Designing a minibinder for toluene monooxygenase

The target is toluene monooxygenase from Pseudomonadota.

Target sequence: MALFPIIGRFEGDFVPHLCPVDTDDTMPVIAEKVAVHSVARRVPPNPDAQGYEVLVDGEVIAEDRTLGELNLAPLYWVDVRWKRA

Starting binder sequence: SLVEKLVEEALELIEKEGLLEALMKEFNVTEEEIYDALEEFFERANGDPEEDIVNAGFWLVDHFEKEKKISKRNDEEINEAFLKIALKYLKNQ

Co-folded model of the target and the binder:
Amino acid sequence: MALFPIIGRFEGDFVPHLCPVDTDDTMPVIAEKVAVHSVARRVPPNPDAQGYEVLVDGEVIAEDRTLGELNLAPLYWVDVRWKRA
Amino acid sequence: SLVEKLVEEALELIEKEGLLEALMKEFNVTEEEIYDALEEFFERANGDPEEDIVNAGFWLVDHFEKEKKISKRNDEEINEAFLKIALKYLKNQ
């Protein structure tokens, strides 16, 4: 378990955010840490969504993966969006 | 104005840590172009000033990637400058 910085951006928000996260964080935890900067600010809440998706290099990452398993460089760009039905 | 103060503070931050020079080199843009882009950012973001100042550099990369149609995300020189900025911000939290 270690503190790790990423650049997170939520779909629909133009601001990328410096997000300190943990190497033990699963994808849903990462997604929430990114979403708090955007949802109900520049991105409207979506009460019908079934959660979030995390994308790295354009690929959706399985929810049970941890950040550390991805072996990313610090400040790697990570995209987050509402999970699509 | 508040926007002018934020632009100046962000410009000082990115200059001090070498990001300004790296952005100008890698995107072939002038300091004036970066200043103008920062004005756009701070007018639109309208968030917490301290967060916006730190995140402005990341937005500049995204902004110029789109304008110049090139990818500089994860560029080593740019990323090294960002790491210095991020470390200072996180240390002060």

Every structure and change in binding described here is a computed prediction, not a measurement.

Does the N55I/F58Q variant improve on the starting design, our first reference? No, it is a large regression in predicted binding. On binder helix 4, Asn55 hydrogen bonds to the backbone of target Leu18, while Phe58 rests against target Ile7, Pro16, Leu18 and Trp77. An isoleucine side chain cannot make that bond, and glutamine is a polar substitute for a hydrophobic ring. Either could be responsible, and the variant cannot be placed reliably on the target.

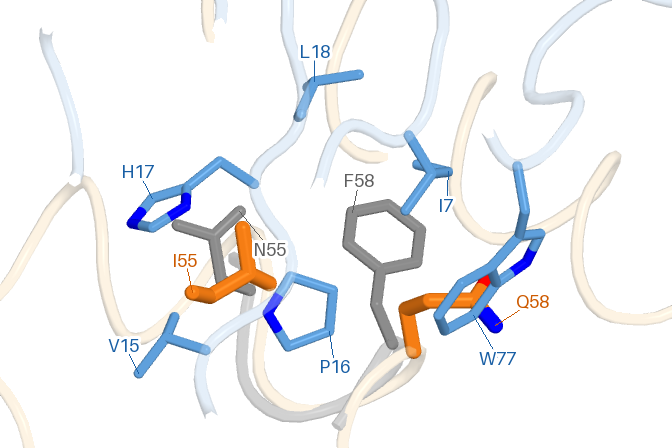
N55I/F58Q laid onto the earlier design's pose, with old side chains in gray, new ones in orange, and target Ile7, Pro16, His17, Leu18 and Trp77 in blue. Dashes in these pictures mark polar contacts in a single prediction; the text counts only contacts that most of the models share.

Is L83Y expected to keep, gain or lose binding? It is likely to keep it. Leu83, on binder helix 5, leans on target Leu75, and tyrosine does the same. The site seems to accept a larger side chain without rewarding it, so the reference keeps leucine.

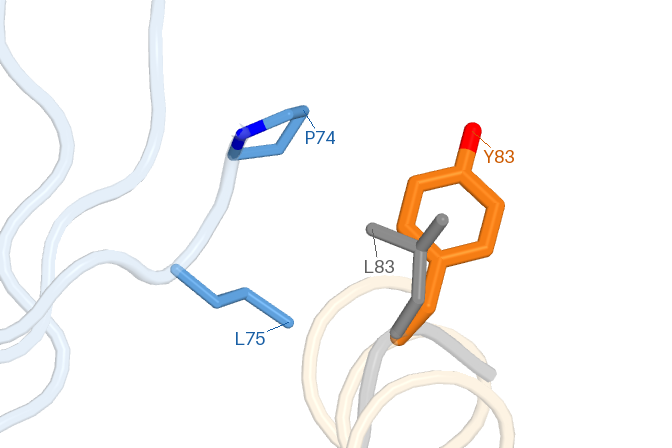
L83Y beside target Pro74 and Leu75.

Does Y35R/F41Y disrupt the binder's association with the target? No, predicted association is greatly promoted, and this variant becomes the reference. Both positions are on binder helix 3. Residue 35 makes no lasting target contact in either form, and Tyr41 covers target Phe14 and Val15 as phenylalanine did, with an added hydroxyl. Elsewhere, binder Phe58 trades target Trp77 for His17, and binder Phe82 reaches target Ile7. These shifts do not clearly explain so large a gain, and neither substitution can take sole credit.

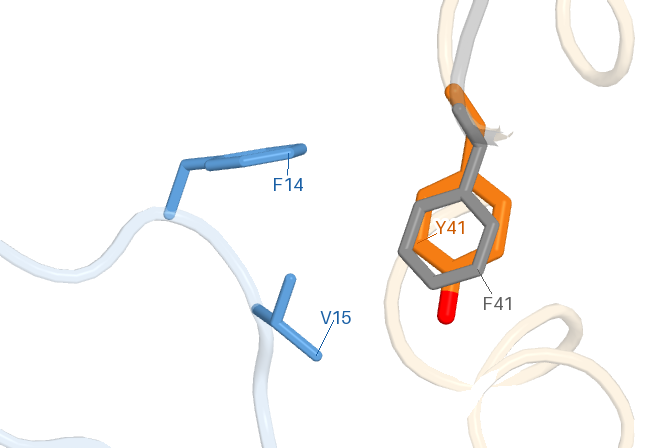
F41Y beside target Phe14 and Val15.

What's the binding verdict on R44P? Unfavorable: predicted binding is much weaker. Binder Arg44 lies against target Phe14, and proline still touches that ring. Proline, however, lacks the backbone amide hydrogen that a helix uses, so it may distort this part of helix 3.

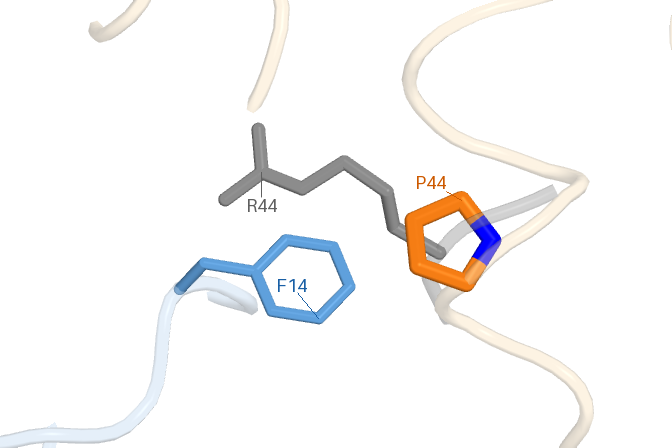
R44P beside target Phe14.

Quick check on F58L: gain, loss, or wash? A large predicted loss. Leucine meets the same target residues as binder Phe58, namely Ile7, Pro16, His17 and Leu18. Around it, though, binder Tyr41, Ala45 and Phe82 lose their respective contacts with target Val15, Arg42 and Ile7. The broad ring may fill this site in a way that seats the rest of the binder.

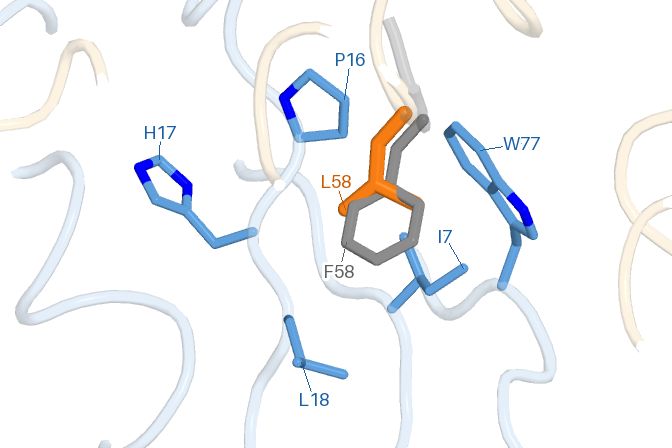
F58L among target Ile7, Pro16, His17, Leu18 and Trp77.

Is W59F better, worse, or the same as the reference? Predicted binding is about the same, and the substitution is not kept. Trp59, on binder helix 4, spans target Phe14 and Pro16, whereas phenylalanine reaches only Phe14. The salt bridge from binder Glu51 to target Arg41 also drops out, yet the smaller ring appears sufficient.

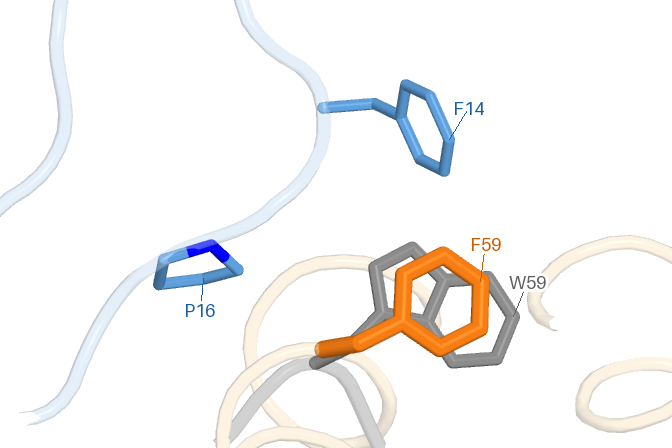
W59F beside target Phe14 and Pro16.

Does R44N represent an improvement in binding? No, it is a predicted regression. Asparagine keeps the binder's contact with target Phe14, but it offers less nonpolar surface than arginine's long stem and is less comfortable in a helix. Together with the proline result, this suggests that length and helix preference matter at position 44.

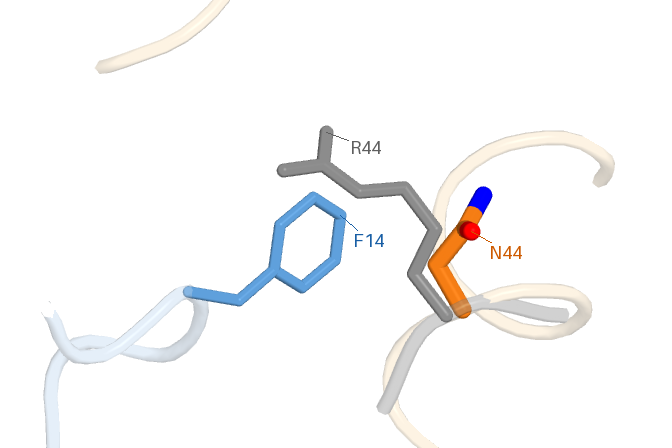
R44N beside target Phe14.

Should we expect W59Y to keep, gain or lose binding? It is likely to keep it, and the reference stays as it is. Like phenylalanine, tyrosine holds target Phe14 and gives up Pro16, and the salt bridge from binder Glu51 again disappears. An aromatic ring against Phe14 may be the main requirement here.

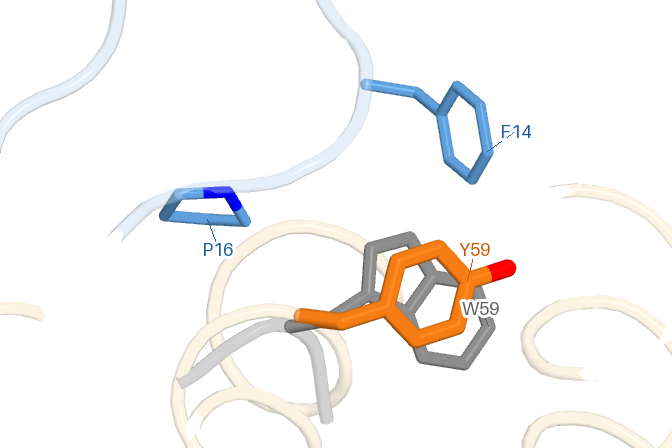
W59Y beside target Phe14 and Pro16.

Does D62E disrupt association with the target? Yes, modelled association is weaker. Asp62, on binder helix 4, forms a salt bridge with target Arg9 while touching target Trp77. Glutamate preserves the charge pair but loses Trp77, and binder Phe82 leaves target Ile7. The extra methylene probably spoils a close fit, even though binder Lys66 and Arg73 no longer crowd Arg9 with positive charge.

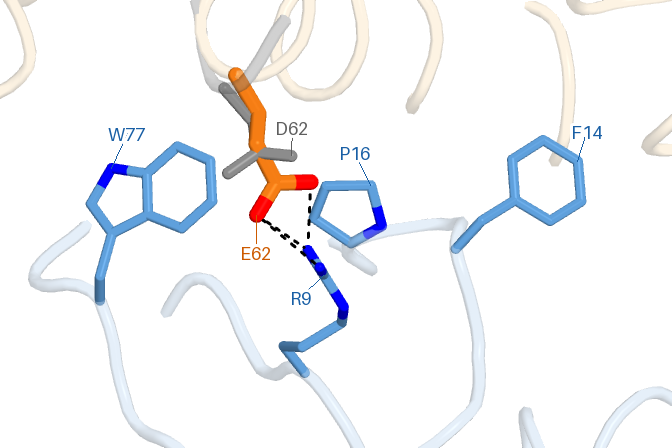
D62E among target Arg9, Phe14, Pro16 and Trp77.

What's the verdict on E51S? Unfavorable, with much weaker computed binding. Glu51, on binder helix 4, pairs with target Arg41, while the short, neutral serine finds no regular partner. Losing that attraction is a plausible cause, but the bridge also vanishes in W59F and W59Y at no evident cost. The negative charge, or glutamate's support for the helix, may matter more than a fixed bridge.

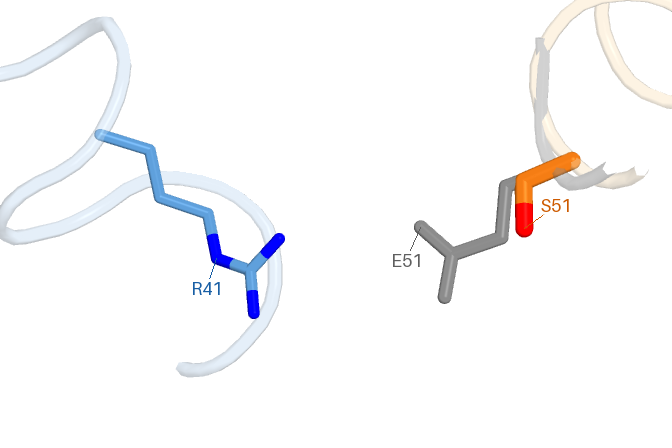
E51S beside target Arg41.

A quick check on R73L: gain, loss, or wash? A loss in predicted binding, and a large one. From a binder loop, Arg73 reaches target Trp77 despite the like charge of target Arg9 nearby. Leucine makes no consistent contact, and binder Phe82 and Tyr89 come away from target Ile7 and Leu18, respectively. Arginine often sits well against a tryptophan ring, which may outweigh the repulsion here.

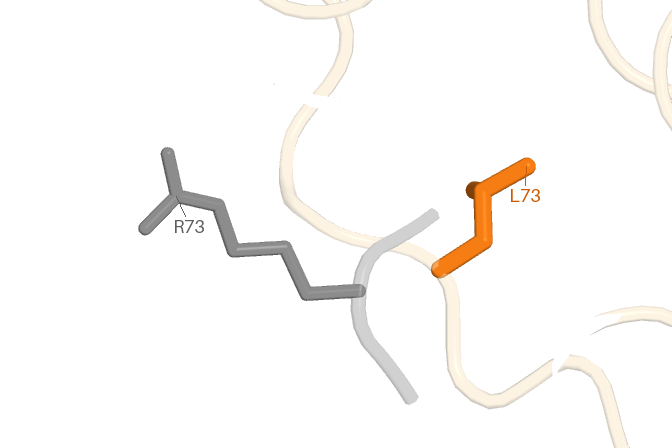
R73L with the old binder laid onto the new pose and no target residue close enough to draw.

Is A45I/F82R better, worse, or the same as the reference? It is predicted to bind far worse. On binder helix 3, Ala45 makes a backbone hydrogen bond to target Arg42, which isoleucine exchanges for contact with target Val15. On helix 5, replacing Phe82 with arginine gives up target Ile7 for contacts with target Leu75 and Trp77, including a hydrogen bond to the Leu75 backbone. Binder Phe58 also loses target Pro16 and His17. The new contacts apparently fail to replace the old, though the two substitutions' effects cannot be separated.

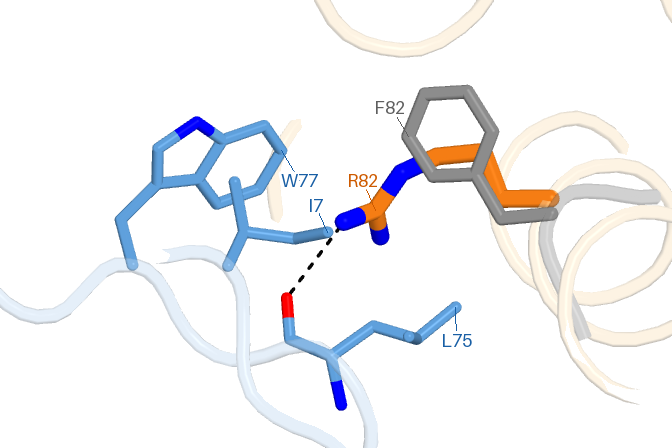
F82R among target Ile7, Leu75 and Trp77.

Does Y41F/A45V improve binding? No, the prediction is a large regression. Binder residue 41 still covers target Phe14 and Val15 without its hydroxyl. Val45 only grazes those residues and target Arg42, and the backbone hydrogen bond is gone. Both branched replacements for Ala45 lose this bond, hinting that a small residue fits best, but neither is tested alone.

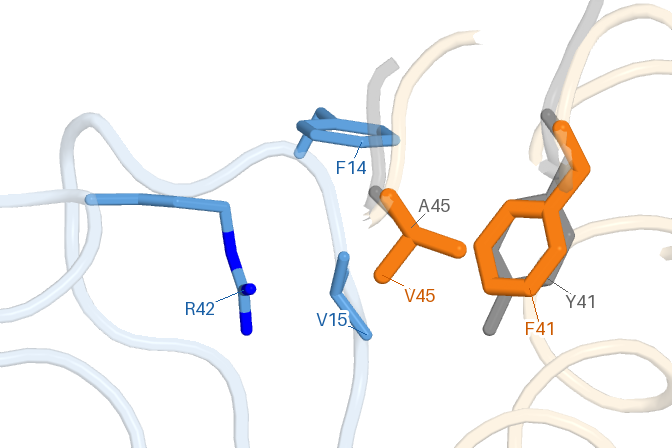
Y41F/A45V beside target Phe14, Val15 and Arg42.

Is N79Q expected to keep, gain or lose binding? It is likely to gain, and it becomes the reference, carrying Y35R/F41Y with it. Asn79, on binder helix 5, only brushes target Leu75, and glutamine sits just as lightly by target Pro74. Binder Phe58 also loses target His17, so the contacts do not explain the gain. Glutamine's greater preference for helices is one possibility.

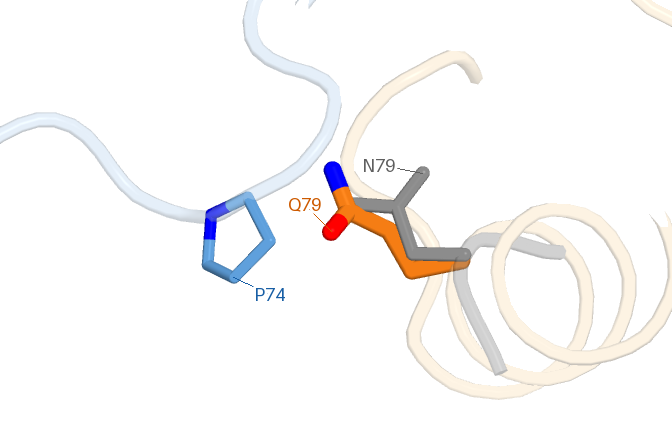
N79Q beside target Pro74.

Does Y41T/F58V disrupt association? Yes, predicted association is severely disrupted. The binder gives up the Tyr41 ring over target Phe14 and Val15, and the Phe58 ring among target Ile7, Pro16, Leu18 and Trp77. Threonine and valine are probably too small to cover these surfaces. No dependable bound arrangement emerges, so their contacts and their shares of the loss are unknown.

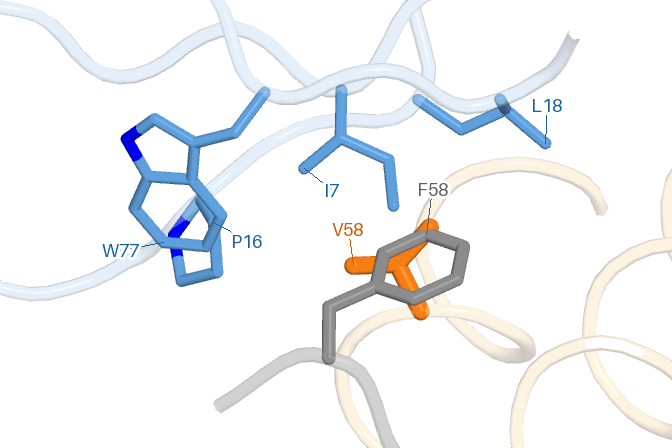
F58V among target Ile7, Pro16, Leu18 and Trp77.

What's the binding verdict on W59M/L90I? Unfavorable: binding is expected to be much weaker. Binder Met59 only skims target Phe14 and Pro16, where tryptophan sat closely. On binder helix 5, Leu90 meets target Leu18 and Pro20, but the differently branched isoleucine holds neither. The polar links to target Arg41 and Arg42 also go. Shape seems to matter beyond hydrophobicity, though either substitution could dominate.

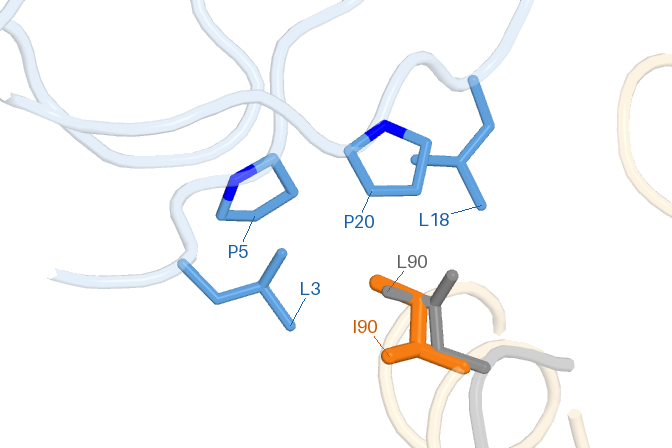
L90I with target Leu3, Pro5, Leu18 and Pro20.

Quick check on Y41F/Q79N: gain, loss, or wash? A large predicted loss. Binder Phe41 still lies on target Phe14 and Val15, Asn79 lightly touches target Pro74 and Leu75, and binder Phe82 loses target Ile7. Undoing both substitutions seems to cost more than N79Q gained, which suggests that the Tyr41 hydroxyl contributes, although the contacts do not show how.

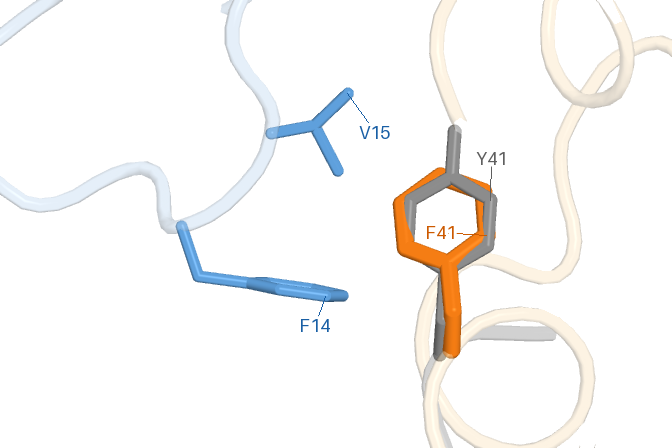
Y41F beside target Phe14 and Val15.

The best design overall is Y35R/F41Y/N79Q. It has a confidently modelled interface and is predicted to bind far better than the starting design.

Final binder sequence: SLVEKLVEEALELIEKEGLLEALMKEFNVTEEEIRDALEEYFERANGDPEEDIVNAGFWLVDHFEKEKKISKRNDEEIQEAFLKIALKYLKNQ

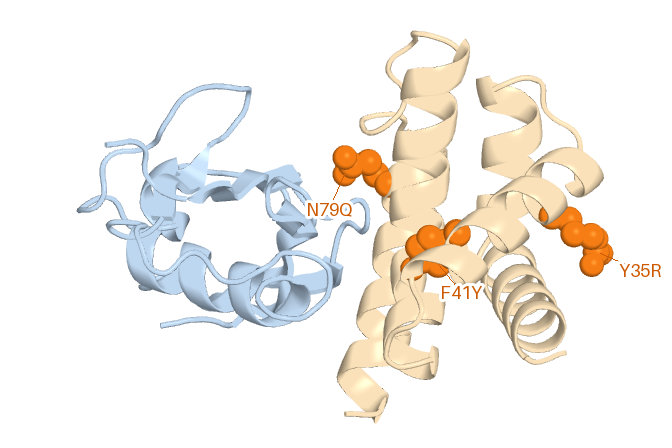
The whole final complex, with the target in pale blue, the binder in pale orange and the Y35R/F41Y/N79Q side chains as orange spheres.

Against this target, the predictions favor aromatic side chains over the hydrophobic surface. Binder Phe58 covers target Ile7, Pro16, Leu18 and Trp77, and even leucine is a poor replacement. Target Phe14 is best met by tyrosine at binder position 41, a long arginine at 44, and tryptophan, phenylalanine or tyrosine at 59. On helix 5, the best design keeps Phe82 against target Ile7 and Trp77 and Leu90 against target Leu18 and Pro20. Binder position 83 takes leucine or tyrosine, and glutamine is preferred to asparagine at 79.

Around that core, the predictions favor binder Glu51 facing target Arg41, the short Asp62 facing target Arg9, and Arg73 on target Trp77. The best design also preserves the backbone hydrogen bonds linking binder Ala45 to target Arg42 and binder Asn55 to target Leu18, although the evidence for binder positions 41, 45, 55, 82 and 90 comes only from paired substitutions. The changes to avoid, by these predictions, are replacing interface rings with nonaromatic side chains, putting proline or branched residues at binder positions 44 and 45 respectively, and removing or resizing the charged side chains that reach the target.